Mutational analysis of a minibinder against an Aphanomyces astaci protein

The target was a glycolipid transfer protein domain-containing protein from Aphanomyces astaci.

Target sequence: MCDGQLQRRCVLRLLWFLEFVETMLGVLMDPSYGDDIGSGISKAYESTLGTRHPWLIRKGVMTALSSCPLKSAVLATMTQSSPSEDIMTALADIQRHLHGILATTRSILAEHDLLDIK

Starting binder sequence: SEIEALYKLLKVFEEARDKLLSGSSGSPKEVLKEFKEKLKEIAKELGSSDDSFLMNLIASMADIHLSPDD

Predicted starting complex, target first:
């Protein structure tokens, strides 16, 4: 079962990565974080990928996130490159598609886990 | 635009997932390597500007998370 287990593990690693992306997009759209999204993105990392990373990697990531731009700066950049687009509506649409992709992927993994349970 | 890059991310993810699940002729580790390289290319297409924070963060995180631990 080496190839089948490796395939499933690689899909799990992709899933965990995309959970971080979904959570981070949620931070960007959540008004409760205000303009300082660095703390929210740090929480998104810690609750997802951070649980899987060794301490030194986590420290490096958390240090890099301490220089996170303000939410308004991030959104302004998107607006400048897509001036006719409603950025928040587009981000919500992307998150909705991402949520669906994650749900489908989890369902497939659950089916495979049931078939591979010893 | 960064919005277009994010849509590309979703497609690249679905392609990598489907390759892994289909048992394609490529090795699973090569599929993940290709995924990381595609994300780096998407981030690079946004240009040299400091204004591609999200996609650069995403690509960097993929590089960290999907690399083998030593």
């Amino acid at each position: 079962m080496c190839d089948g287990q490796l395939q499933r593990r690689c899909v799990l690693r992709l899933l965990w990565f995309l959970e971080f992306v979904e959570t981070m997009l949620g931070v960007l759209m959540d008004p409760s974080y205000g303009d300082d999204i660095g703390s929210g993105i740090s929480k998104a990392y810690e609750s997802t990928l951070g649980t899987r990373h060794p301490w030194l990697i986590r420290k490096g990531v958390m240090t890099a996130l301490s220089s996170c731009p303000l939410k308004s700066a991030v959104l302004a950049t998107m607006t400048q490159s897509s001036p006719s687009e409603d950025i928040m509506t587009a981000l919500a649409d992307i998150q909705r598609h991402l949520h669906g992709i994650l749900a489908t992927t989890r369902s497939i993994l659950a089916e495979h886990d049931l078939l591979d349970i010893k | 635009s960064e919005i277009e890059a994010l849509y590309k991310l979703l497609k690249v993810f679905e392609e990598a997932r489907d390759k892994l699940l289909s048992g394609s002729s490529g090795s699973p580790k090569e599929v993940l390597k290709e995924f990381k390289e595609k994300l780096k290319e998407i981030a690079k297409e946004l240009g040299s500007s400091d204004d591609s924070f999200l996609m650069n963060l995403i690509a960097s995180m993929a590089d960290i998370h999907l690399s083998p631990d030593d």

All structures and reported effects were computed by modelling the interface; none was measured.

The I3V+P28G variant of the starting binder was scored as inconsequential for predicted binding. V3 kept target A90 and met E85 but left L91 and I94, while G28 only grazed the target Q7 and C10 that proline had covered. A new salt bridge from binder D70 to target R13 may have offset the reduced packing. The starting design remained the current lead.

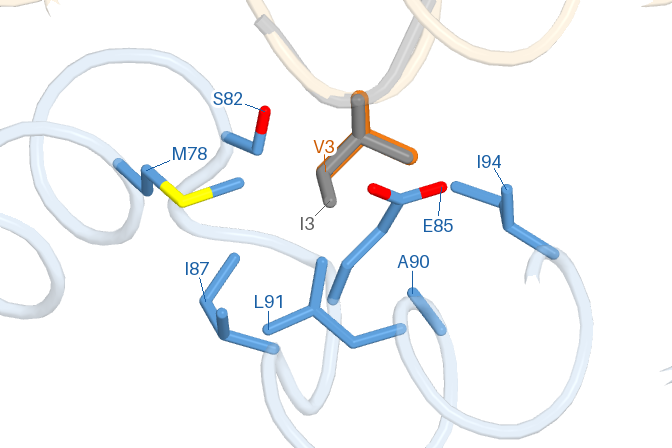
I3V near target E85, A90, L91 and I94, with the old side chain gray, the new one orange and target residues blue. These views use one predicted model apiece and draw its polar contacts as dashes; some don't hold up in repeat predictions, and the text doesn't count them.

Relative to the current lead, L21E+P28Q+L57V+L66N was predicted to bind worse. E21 lost target V11, Q28 and N66 barely reached the target, and V57 traded target M24 for F20. Placing polar groups at three formerly nonpolar contacts plausibly weakened the interface, although no mutation was tested alone.

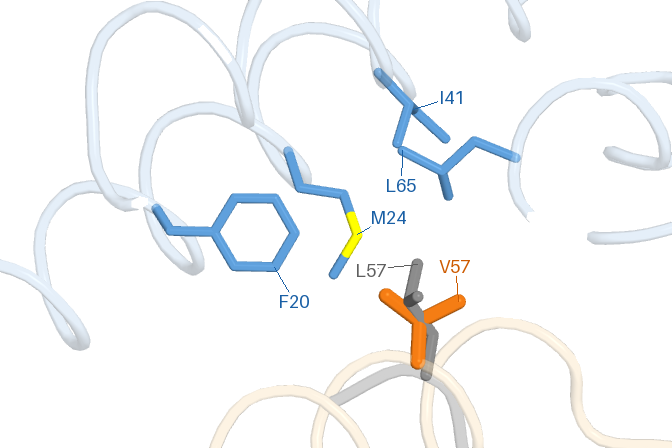
L57V with target F20, M24, I41 and L65.

E2S+L54F gave a binder expected to be on par with the current lead. S2 preserved the contact with target M78. The larger F54 kept target M24 and exchanged M78 for L28, I37, I41 and V74, but binder L57 lost target M24. This hydrophobic patch apparently accommodated a ring without rewarding it.

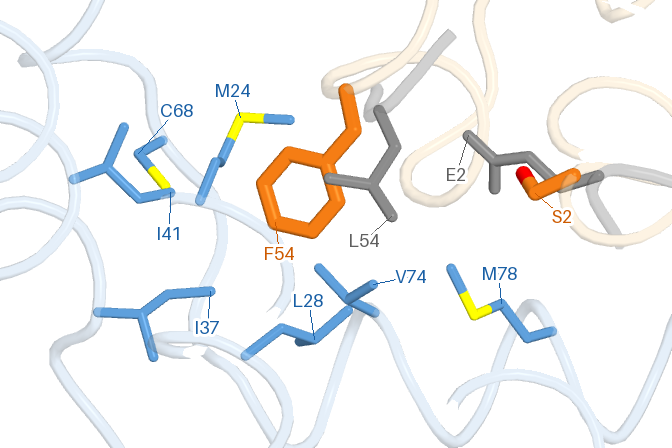
L54F and E2S with target M24, L28, I41, V74 and M78.

The L10F+S67N variant had no appreciable effect on predicted binding. F10 added target I94 to the H97, L98 and I101 that leucine had contacted, whereas N67 lost the backbone hydrogen bond to target R13. Binder Y7 and L20 also lost hydrogen bonds, possibly cancelling the added packing.

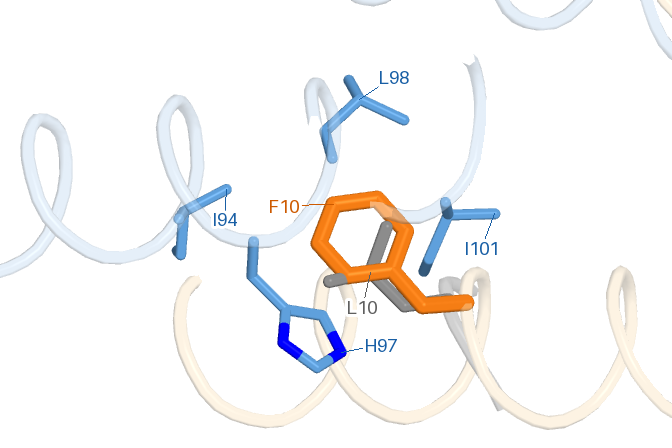
L10F with target I94, H97, L98 and I101.

Compared with the current lead, E14Y+L32I+L39Y+M61K was predicted to bind far worse. Y14 stayed on target I101, but I32 lost target L14 and Y39 lost target F17. Binder M61 had lain among target F20, Y45, L49 and V61, of which lysine retained only F20 and V61. A charge in this hydrophobic pocket was probably costly, as was perhaps the looser packing of the binder's second helix.

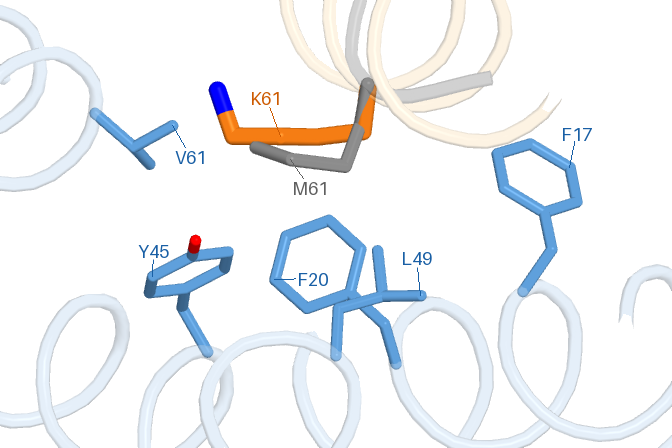
M61K with target F20, Y45, L49 and V61.

With E14D+F53R+L54F+L66I, the binder was modelled as roughly equal to the current lead. R53 left target C68, P69 and V74 for T77, and D14 and I66 made only marginal contact. F54 added target L25, L28 and V74, which may have compensated for the ring removed from the neighboring position.

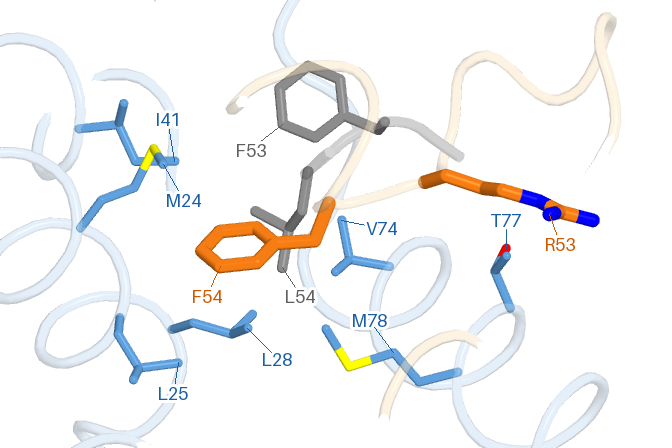
L54F and F53R with target M24, L25, L28, V74 and T77.

The L10F+L21N+P28N+L66S variant was scored as detrimental to predicted binding. F10 gained target L18 and I94, and N28 kept the contacts of proline, but N21 lost target V11 and S66 left target R13. Because L10F had been tolerated earlier, the polar residues at binder positions 21, 28 and 66 were again the likelier cause.

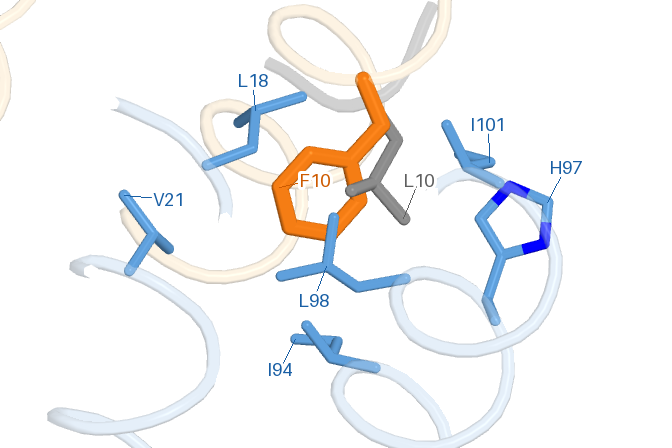
L10F with target L18, I94, H97, L98 and I101.

Relative to the current lead, L20F+F53L was expected to bind about the same. F20 kept the contacts of leucine and added packing against target Q7, while L53 retained target P69 but exchanged C68 and V74 for A73. Binder R17 also lost its hydrogen bond to target T105. Gains and losses appeared to balance.

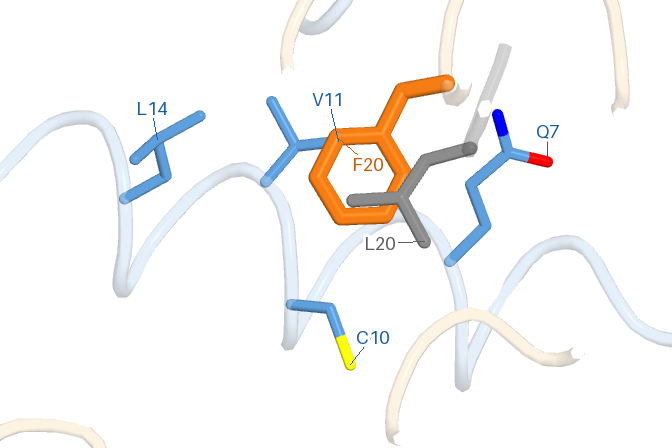
L20F with target Q7, C10, V11 and L14.

E30K+D50E+D51E+L54I left the binder's predicted affinity level with the current lead. Binder position 30 stayed off the interface, E50 brushed target T77, and E51 rested against it as aspartate had. I54 preserved the hydrophobic character of its site and added target L28 and V74, without evident benefit.

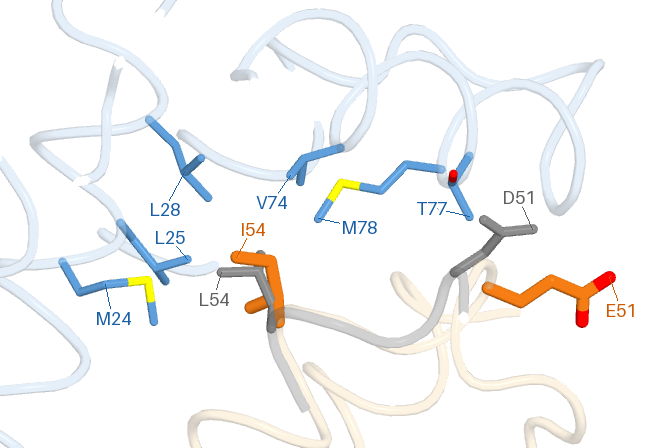
L54I and D51E with target M24, L28, V74, T77 and M78.

The P28I+F35L+D51N+I58V variant reduced predicted binding. I28 and N51 kept their predecessors' contacts. L35, however, lost target F17 and scarcely reached L14, and V58 held target F17 but lost V21 and M24. Shrinking two side chains along the same target helix probably left its nonpolar face less well covered.

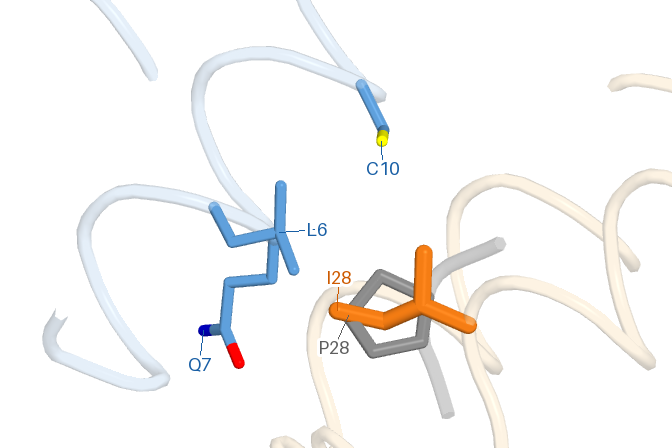
P28I with target L6, Q7 and C10.

Against the current lead, I3N+L32G+D51T+H65W was computed to bind worse. N3 gained a hydrogen bond to target E85 but gave up L91 and I94, G32 had no side chain to cover target C10 and L14, and T51 barely met target T77. W65 added target R52 but lost F17 and the hydrogen bond to H53. The loss of hydrophobic packing at several sites was a plausible explanation.

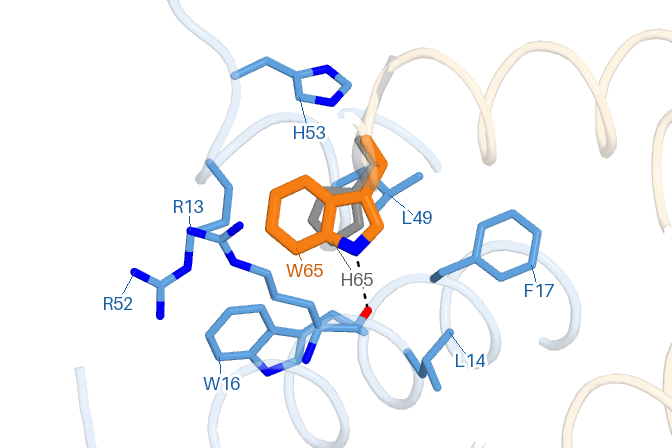
H65W with target R13, W16, F17, R52 and H53.

E14M+I58V+I64L+H65L gave a binder predicted to match the current lead. M14 and V58 kept the existing contacts, and L64 settled against target G60 and V61. L65 retained only target F17, losing the hydrogen bonds to R13 and H53. The contacts did not readily explain why this loss was tolerated.

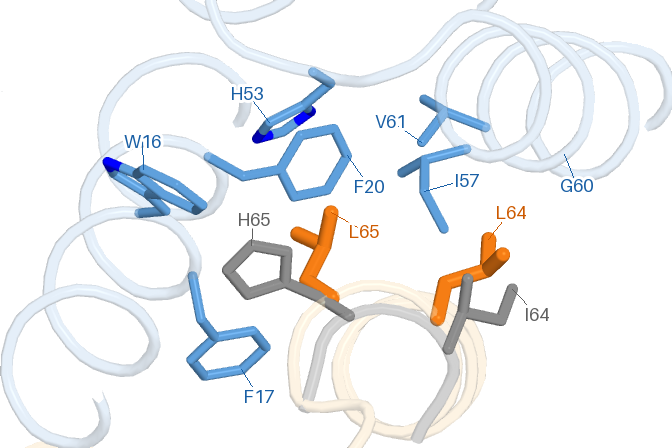
H65L and I64L with target F17, H53, G60 and V61.

The L9F+D70N variant was scored as beneficial for predicted binding and became the current lead. In the binder's first helix, L9 had scarcely reached target V21, whereas F9 packed against target F17, L18 and V21. Binder position 70 had no stable contact before or after, and binder F53, M61 and I64 gained packing. The larger ring plausibly filled unused hydrophobic space, although the two mutations were not separated.

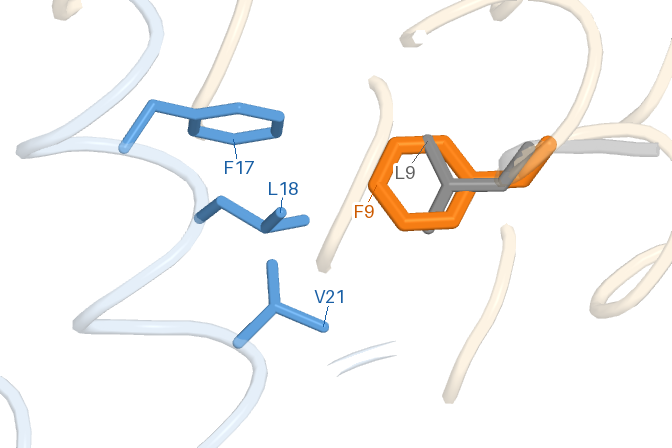
L9F with target F17, L18 and V21.

Relative to this lead, E14D+L32F+S52G+I58V was predicted to bind about the same and was not retained. D14 stayed on target I101, F32 added target R13 to C10 and L14, and G52 gave up only a glancing contact. V58 lost target M24, and binder L66 and S67 lost their interactions with target R13, so contact seemed to have been redistributed rather than improved.

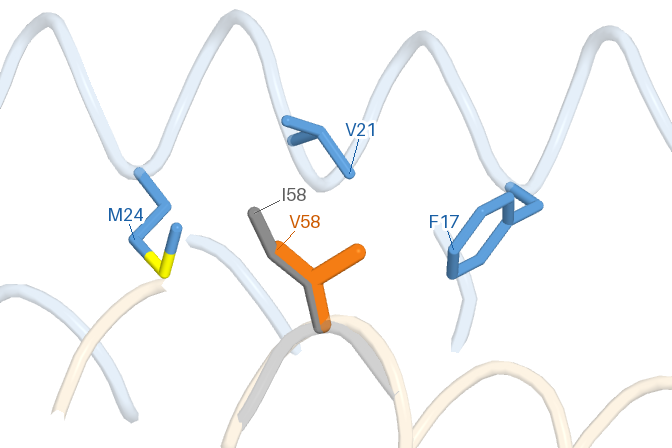
I58V with target F17, V21 and M24.

Y7R+K29E+L54I+N56H gave a binder expected to outperform the current lead, and all four mutations were carried forward. R7 replaced a hydrogen bond to target D93 with a salt bridge to E85 while still lying against I94. I54 added target V74, E29 grazed target L6, and position 56 remained without stable contact. Since L54I had appeared in a neutral variant, the new charge pair was a reasonable but unproven source of the gain.

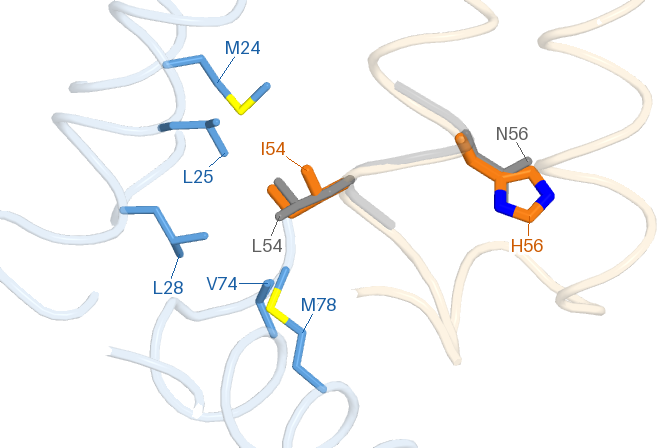
L54I and N56H with target M24, L28, V74 and M78.

The I3V+L6F+F13Y+I58M variant was detrimental to modelled binding. V3 kept only target A90, losing S82, I87, L91 and I94, and M58 lost target F17. F6 added target L25, and Y13 formed hydrogen bonds to the backbone of target L14 and L15. These gains may not have repaid the lost packing and the cost of placing a hydroxyl in nonpolar surroundings.

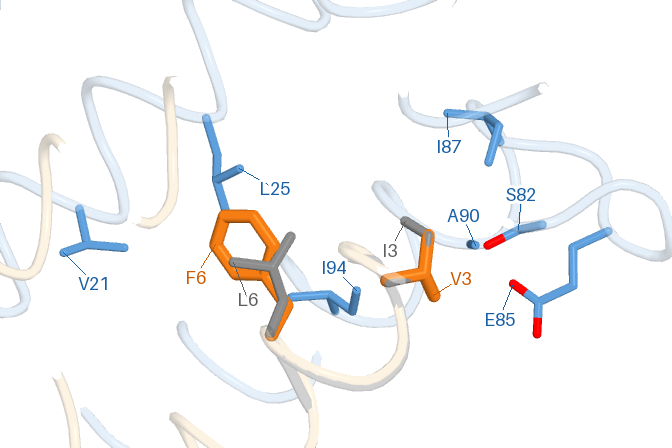
I3V and L6F with target L25, I87, A90 and I94.

Compared with the current lead, S1R+L39I was predicted to bind far worse. R1 formed backbone hydrogen bonds to target S81 and S82 but lost serine's packing there. I39 lost target F17, as did binder M61, and binder H65 lost a hydrogen bond to target R13. The other variant that replaced L39 had also lost target F17 and fallen sharply, suggesting that the shape of leucine mattered here, though neither variant isolated it.

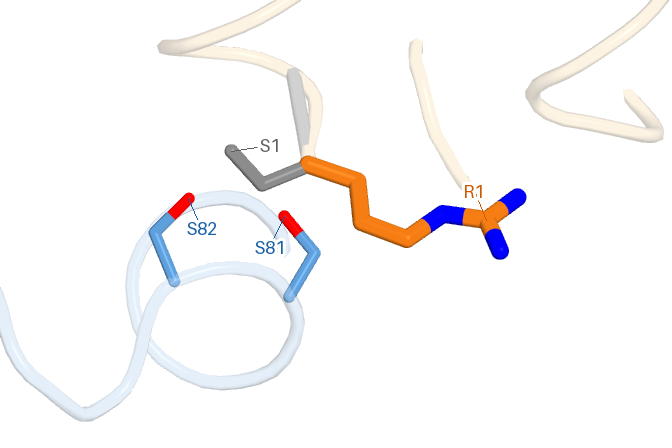
S1R with target S81 and S82.

The best design overall was Y7R+L9F+K29E+L54I+N56H+D70N. It was predicted to bind far better than the starting binder, and its interface was modelled with confidence.

Final binder sequence: SEIEALRKFLKVFEEARDKLLSGSSGSPEEVLKEFKEKLKEIAKELGSSDDSFIMHLIASMADIHLSPDN

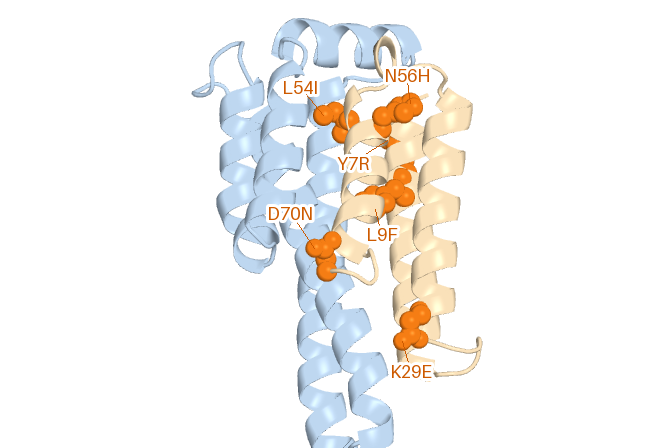
The final complex, with the target pale blue, the binder pale orange and side chains that differ from the start as orange spheres.

Taken together, the predictions favored a binder that covered the hydrophobic face formed by target L14, F17, L18, V21 and M24. Aromatic side chains at binder positions 9, 13 and 35 and aliphatic ones at 39, 54 and 58 provided that cover, with M61 extending into the pocket lined by target F20, Y45, L49 and V61. Nonpolar residues at binder positions 3, 6 and 10 covered the target helix around I94 and L98, and those at 20, 21, 28 and 32 covered the region around target C10 and V11. Among polar contacts, the favored design paired binder R7 with target E85, while the hydrogen bonds of binder H65 were dispensable in one combination.

The predictions tolerated phenylalanine at binder positions 10, 20, 32 and 54 in at least one variant each. With the caveat that mutations were always tested in groups, they disfavored replacing binder L39, placing a charge at 61, making 21, 28 and 66 polar together, removing the side chain at 32, and shrinking 35 and 58 at once.